# Tuning a nanobody against a bacterial chaperone

The target is a molecular chaperone from Eubacteriales, or possibly one domain of it. Its binding site is mostly helical, with acidic side chains around an aromatic and aliphatic patch. Structures and outcomes here are all computed rather than measured.

Target sequence: MEDRVTLQKETMQELLSYSDNLIPALQTLIEELRHNVQEDTPDFLNEVITGINWEIEVYNQCVDLINEKTSYIDKKAMITAVKNLGFSLTSGNQEMVADCLEGDFLPFLNKLALACKMVLE

Starting nanobody, our first lead: QVQLVESGGGLVQPGGSLRLSCVDSRSRISLRYLNWYRQAPGKERELVAALGAYGDTKYADSVKGRFTISRDNAKNTVYLQMRDLKPEDTAVYYCNLIPEGSSDDGPWGQGTQVTVSS

Predicted complex (target, then binder):
Amino acid sequence: MEDRVTLQKETMQELLSYSDNLIPALQTLIEELRHNVQEDTPDFLNEVITGINWEIEVYNQCVDLINEKTSYIDKKAMITAVKNLGFSLTSGNQEMVADCLEGDFLPFLNKLALACKMVLE
Amino acid sequence: QVQLVESGGGLVQPGGSLRLSCVDSRSRISLRYLNWYRQAPGKERELVAALGAYGDTKYADSVKGRFTISRDNAKNTVYLQMRDLKPEDTAVYYCNLIPEGSSDDGPWGQGTQVTVSS
């Protein structure tokens, strides 16, 4: 088994590749929820949420290495964003879901990608 | 339903090149597992190339080193760049998109004919 830092960096590389696809998908989903809901929009929402959850897992696995270089991402803010998303999903209000994704999670994904790039340099 | 439109096929001489395009009108390509299949007359549809959301690729042995799959999220387009084409590459080419981890084949487009002959 490789050491912990090597595994963290390998996972960060995977995250960067995935974020190149997740961020455009999230932007498309936000627009769709607001202006053009389609029959498969609920399935697409679930795909995006699954991707967001995976990136949160990567953050949790790598927070010690990220914080060694910078205090880039506030864990309390992330926990609050997850709670707000959960509330919005159970509300049935697609505008509220879109607001949460755009206001909380789009910045989170961009910041996490940047932090991973800084660690891997 | 999802509308996939393949294009870029045609008649080409052996050794030639073509680039196939697959446009997804629902903008779902970013997180899906992207595939190109081909079907020659009287044969089963076979996987040619695949590209996952994490950047992982898979190619049929018969096309390795000659074909390249890629995506352009801004254009909602999947590409198959084909080089050094051979007569055995003659087929109708189809793209599809499946969710990561799914075993289902997604909906099929109409396909685009590639014919390689001297």

Numbering runs sequentially along each chain, without an antibody scheme. Every substitution is in the binder.

## 1. L31M, R32K and Y54I

Problem: In CDR1, L31 nestles among target Y18, N21, L22, A25, E47 and V48, while R32 forms a salt bridge with E47. In CDR2, Y54 touches target E14, Y18 and W54. Do L31M, R32K and Y54I improve predicted binding?

Solution: No, predicted binding declines sharply. The variant has no reliable pose, and with three contact residues changed, the culprit is unclear.

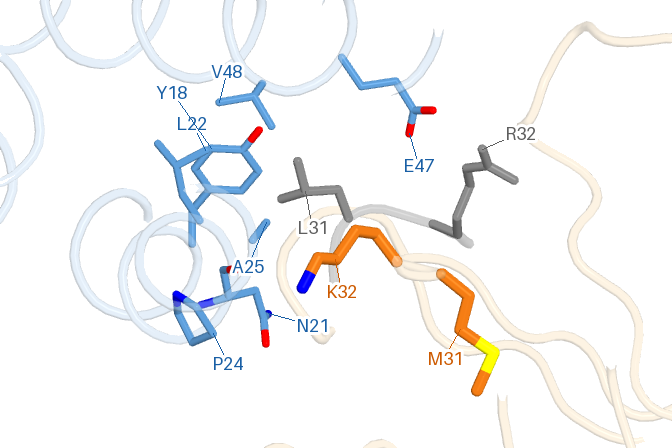
L31M and R32K overlaid on the earlier pose near target Y18, L22 and E47, with old side chains gray, new ones orange and target residues blue. The close-ups each come from a single predicted structure, whose polar contacts are dashed; the discussion ignores those that don't recur across predictions.

## 2. R28M, R32Q and A53P

Problem: R28 in CDR1 bridges to target E32 and D40 and rests on F44, and R32 pairs with E47. A53 in CDR2 touches target Y18 and makes a backbone hydrogen bond to N21. Do R28M, R32Q and A53P damage the interface?

Solution: Yes, modelled binding suffers badly, and no convincing complex emerges. Two positive charges disappear and proline constrains the backbone, any of which could matter.

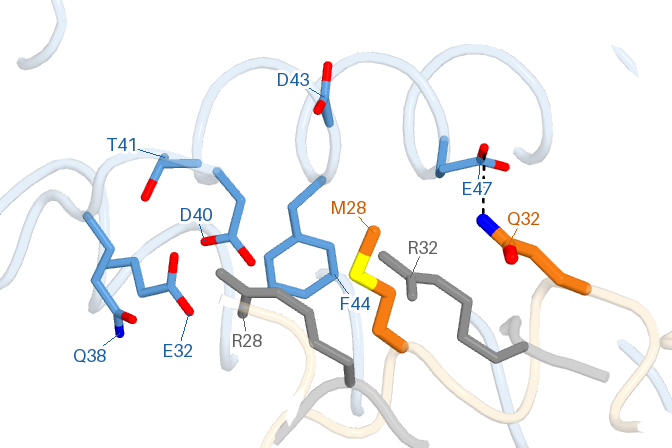
R28M and R32Q with target E32, D40, F44 and E47.

## 3. R28Y

Problem: R28Y alone puts an aromatic ring in place of the arginine that meets target E32, D40 and F44. Does predicted binding go down?

Solution: Yes, it goes far down, leaving the pose uncertain. Tyrosine could plausibly pack against F44, but it cannot form salt bridges, which suggests that charge matters here.

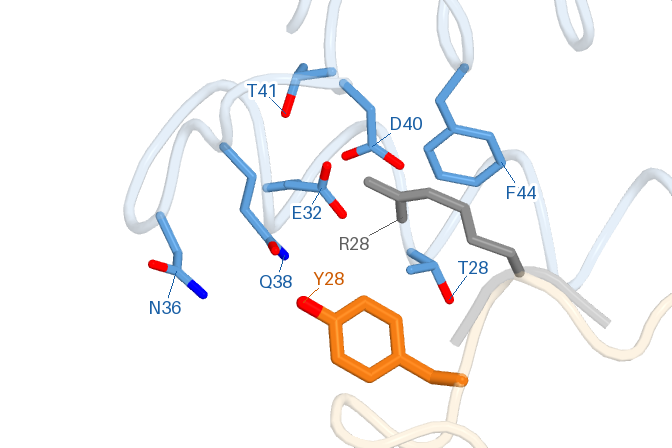
R28Y overlaid on the earlier pose near target E32, D40 and F44.

## 4. R26Q, R28W and Y54T

Problem: R26 in CDR1 hydrogen-bonds to target Q38 and pairs with D40. R28 also pairs with D40, and Y54 lies on the target's Y18 and W54. Do R26Q, R28W and Y54T improve binding?

Solution: No, predicted binding is much weaker, with no trustworthy placement. Losing both partners of D40 is a plausible cause, though threonine also shortens the reach of position 54.

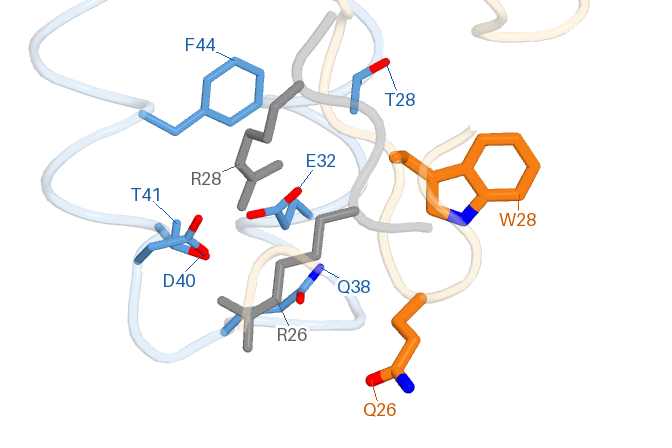
R28W and R26Q overlaid on the earlier pose near target E32, Q38 and D40.

## 5. R26L, L31F and R32N

Problem: R26 and R32 pair with target D40 and E47, while L31 sits against L22, A25 and V48. Do R26L, L31F and R32N harm the interface?

Solution: Yes, binding is expected to suffer heavily, and the binder finds no clear position. Phenylalanine may crowd the leucine's niche, but the two lost charges could equally be responsible.

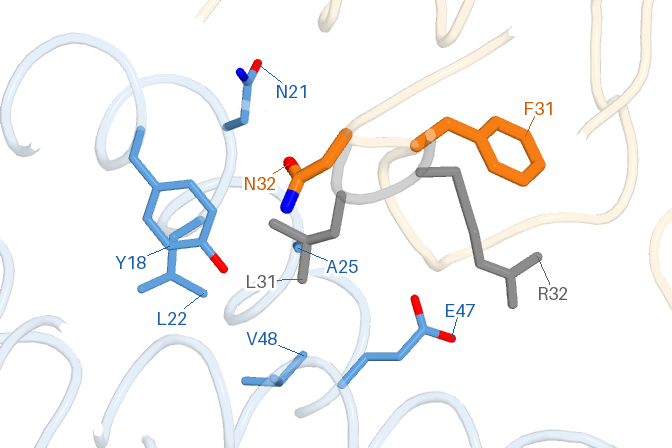
L31F and R32N overlaid on the earlier pose near target L22, E47 and V48.

## 6. R28N

Problem: R28N offers target E32, D40 and F44 a short polar amide in place of arginine. Does binding drop?

Solution: Yes, the prediction drops steeply, and the pose is unresolved. With both asparagine and tyrosine failing alone, position 28 probably needs a long, positively charged side chain.

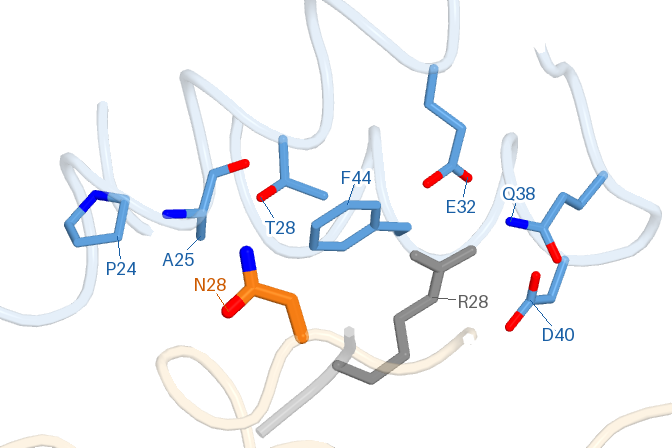
R28N overlaid on the earlier pose near target E32, D40 and F44.

## 7. R26S, R32N and Y54F

Problem: R26 meets target Q38 and D40, R32 meets E47, and Y54 meets E14, Y18 and W54. Do R26S, R32N and Y54F strengthen binding?

Solution: No, modelled binding declines greatly, and the nanobody docks differently. S26 has no stable contact, N32 grazes target G86, and F54 lands among target I56, Y59, K75, M78, I79, V82 and F108. That hydrophobic packing apparently cannot replace the original interface.

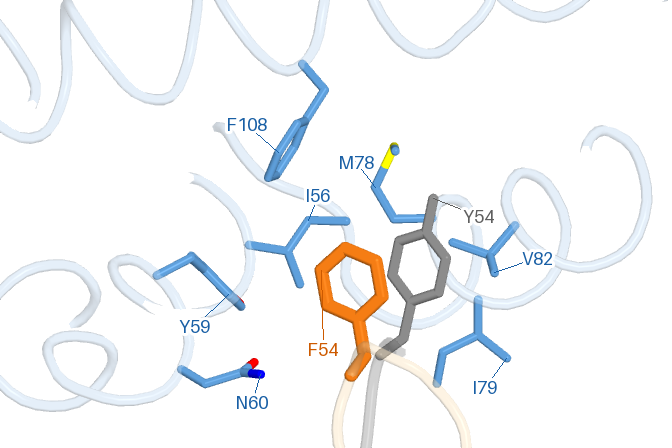
Y54F, with the old binder overlaid on the new pose, near target I56, Y59, I79 and F108.

## 8. Y54K

Problem: Y54K puts a flexible, charged chain where tyrosine touches target E14, Y18 and W54. Does it damage the interface?

Solution: No, it likely benefits binding, and this variant becomes the current lead. K54 touches the same three residues, so the contacts alone don't explain the gain. Lysine may suit a spot where its carbons can lie on aromatic rings near an acidic residue, although no salt bridge appears.

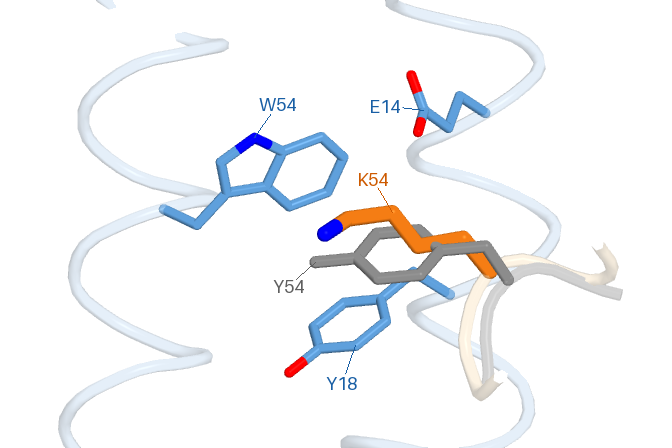
Y54K with target E14, Y18 and W54.

## 9. R28I, S30G and K54L

Problem: R28 pairs with target E32 and D40, S30 in CDR1 touches N21 and A25, and K54 lies on Y18 and W54. Does binding fall after R28I, S30G and K54L?

Solution: Yes, predicted binding falls far below the current lead, with no dependable pose. Given steps 3 and 6, neutralizing position 28 might be enough to explain it.

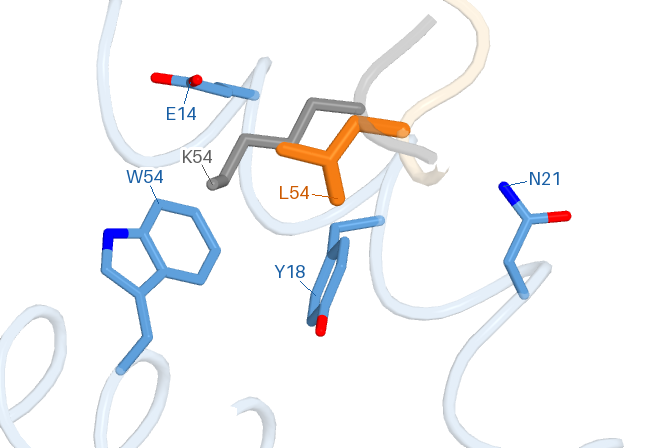
K54L overlaid on the earlier pose near target E14, Y18 and W54.

## 10. R26K, R28K and S30I

Problem: In the current lead, R26 pairs with target D40, R28 meets E32, D40 and F44, and S30 touches N21 and A25. Do R26K, R28K and S30I improve binding?

Solution: Yes, predicted binding improves, and all three are carried forward. K26 only brushes D40, but K28 keeps both salt bridges and the F44 contact. I30 retains serine's neighbors and also reaches F44. That extra hydrophobic packing may help, though this step cannot separate the substitutions.

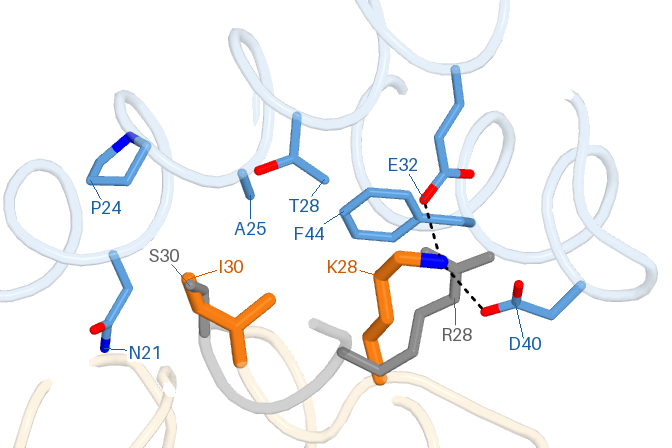
R28K and S30I with target N21, A25, E32, D40 and F44.

## 11. A53L

Problem: A53L enlarges the residue that touches target Y18 and hydrogen-bonds through its backbone to N21. Does this hurt the interface?

Solution: Yes, binding likely suffers, so the current lead stays. L53 still touches Y18, but the N21 bond is gone. In this version of the binder, the added bulk may shift the backbone with nothing to compensate.

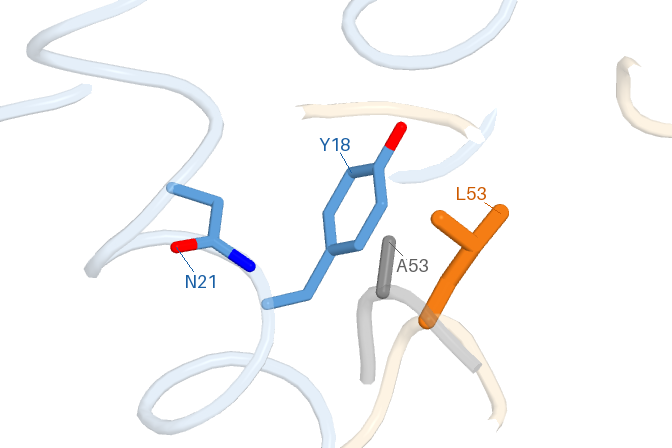
A53L with target Y18 and N21.

## 12. K26R, R32K and K54I

Problem: K26 skims target D40, R32 pairs with E47, and K54 now rests on just Y18 and W54. Do K26R, R32K and K54I lower binding?

Solution: Yes, computed binding goes down. R26 finds a salt bridge with target E39 and K32 keeps the one with E47, while I54 touches E14 and Y18 but misses W54. Position 54's lost reach and charge are plausible causes, but neither is isolated.

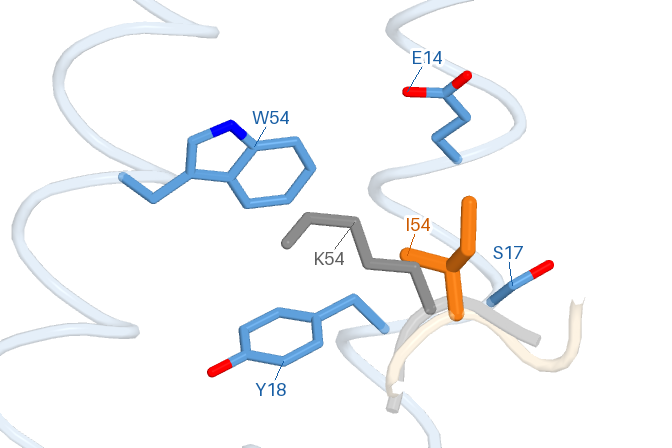
K54I with target E14, Y18 and W54.

## 13. L34A

Problem: L34 in CDR1 has no lasting contact with the target. Does trimming it with L34A improve binding?

Solution: No, predicted binding declines severely, and no credible pose remains. Interface contacts cannot explain this. The position usually points into a nanobody's core, so leucine may support the loop that does the binding.

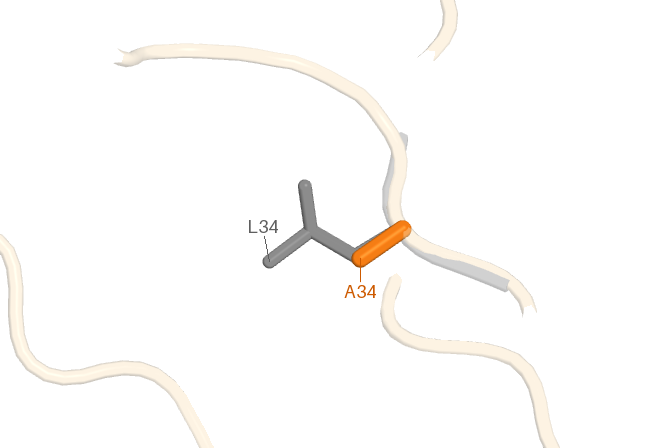
L34A overlaid on the earlier pose, with no target residue close enough to draw.

## 14. I30G

Problem: I30G removes the side chain lying against target N21, A25 and F44. Does that weaken the interface?

Solution: Yes, modelled binding suffers. G30 makes only glancing contact with N21, and although K28 gains packing on D40, the current lead stays ahead. Isoleucine's packing probably contributes, and glycine may also loosen the loop.

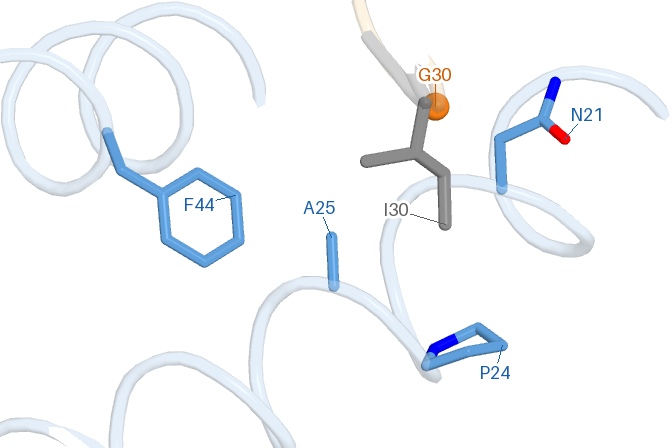
I30G with target N21, A25 and F44.

## 15. K54Y

Problem: K54Y restores the original tyrosine where lysine touches target Y18 and W54. Does binding go down?

Solution: Yes, it is predicted to go down a long way. Y54 touches the same two rings, but neighboring A53 loses its backbone bond to target N21. The rigid ring may fit less well here, and the preference for lysine agrees with step 8.

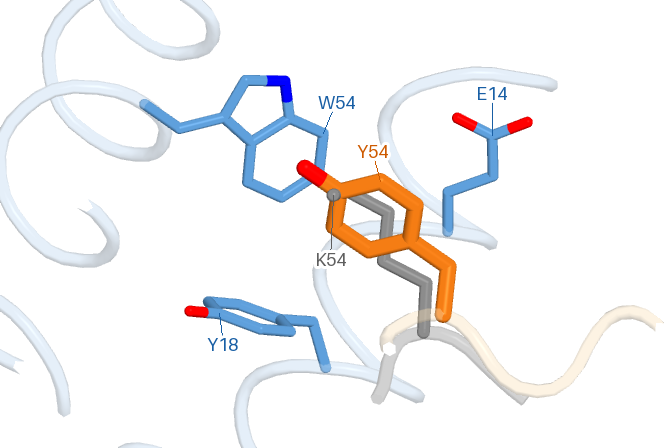
K54Y with target E14, Y18 and W54.

## 16. K28Y, I29F and K54L

Problem: K28 meets target E32, D40 and F44, I29 in CDR1 has no regular target contact, and K54 meets Y18 and W54. Do K28Y, I29F and K54L improve binding?

Solution: No, expected binding is far poorer, and the docking is unreliable. Tyrosine at 28 already fails alone in step 3, so we learn little about the other two substitutions.

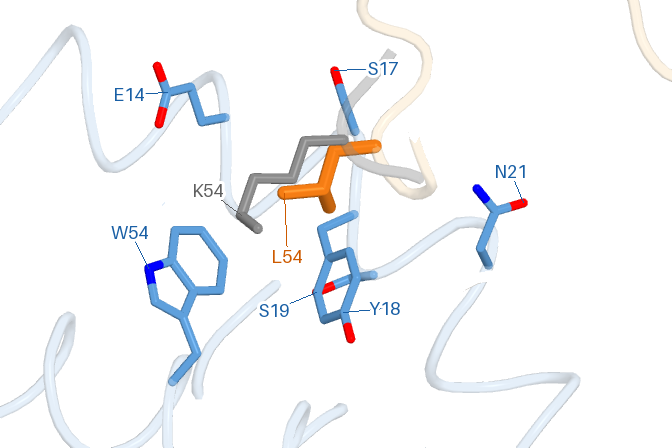
K54L overlaid on the earlier pose near target E14, Y18 and W54.

## 17. Y33R, A53L and D104E

Problem: Y33 in CDR1 and D104 in CDR3 make no consistent target contact, while A53 touches target Y18 and bonds to N21. Do Y33R, A53L and D104E damage the interface?

Solution: No, they likely benefit binding, and the variant becomes the current lead. L53 packs against Y18 and N21 and forms a backbone-to-backbone hydrogen bond with Y18. I30 gains a backbone bond to N21 and K54 regains E14, while framework N73 loses its bond to N21.

R33 and E104 still make no steady target contact. Since A53L alone is worse, one or both may indirectly help the loops accommodate leucine.

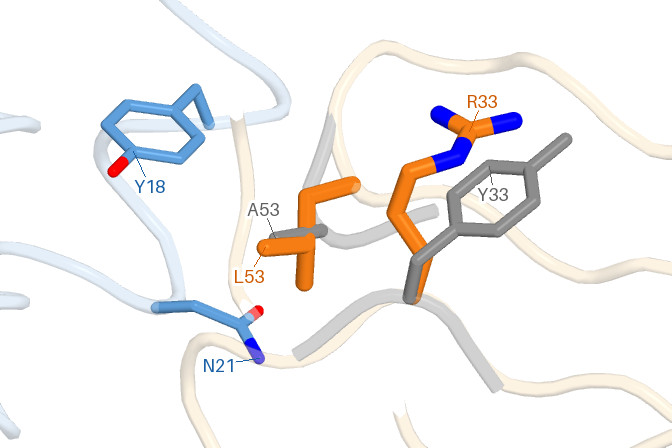
A53L and Y33R with target Y18 and N21.

## What this target wants

The best design overall comes from step 17 and carries R26K, R28K, S30I, Y33R, A53L, Y54K and D104E. Its modelled interface is confident, and its predicted binding is far better than the starting nanobody's.

Final sequence: QVQLVESGGGLVQPGGSLRLSCVDSKSKIILRRLNWYRQAPGKERELVAALGLKGDTKYADSVKGRFTISRDNAKNTVYLQMRDLKPEDTAVYYCNLIPEGSSEDGPWGQGTQVTVSS

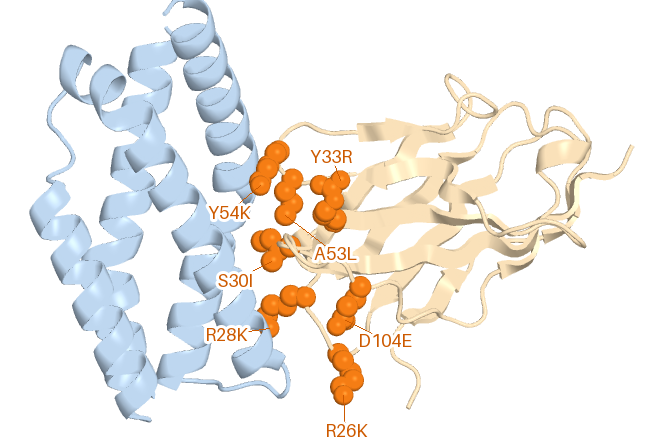
The whole final complex, with the target pale blue, the binder pale orange and side chains that differ from the start as orange spheres.

The predictions favor a CDR1 that combines positive charge with aliphatic packing. The clearest preference is for lysine or arginine at 28, pairing with target E32 and D40 while lying on F44. Isoleucine at 30 covers target N21, A25 and F44, and L31 fills the niche around Y18, L22 and V48. K26 and R32 pair with target E39 and E47, and P99 in CDR3 also touches E47, though none of positions 26, 31, 32 or 99 is tested alone.

In CDR2, the predictions favor lysine at 54, against target E14, Y18 and W54. Leucine at 53, against Y18 and N21, is favored only in the company of R33 and E104.

They argue against a neutral residue at 28, glycine at 30, tyrosine at 54, and trimming L34 to alanine, even though that leucine makes no steady contact with the target.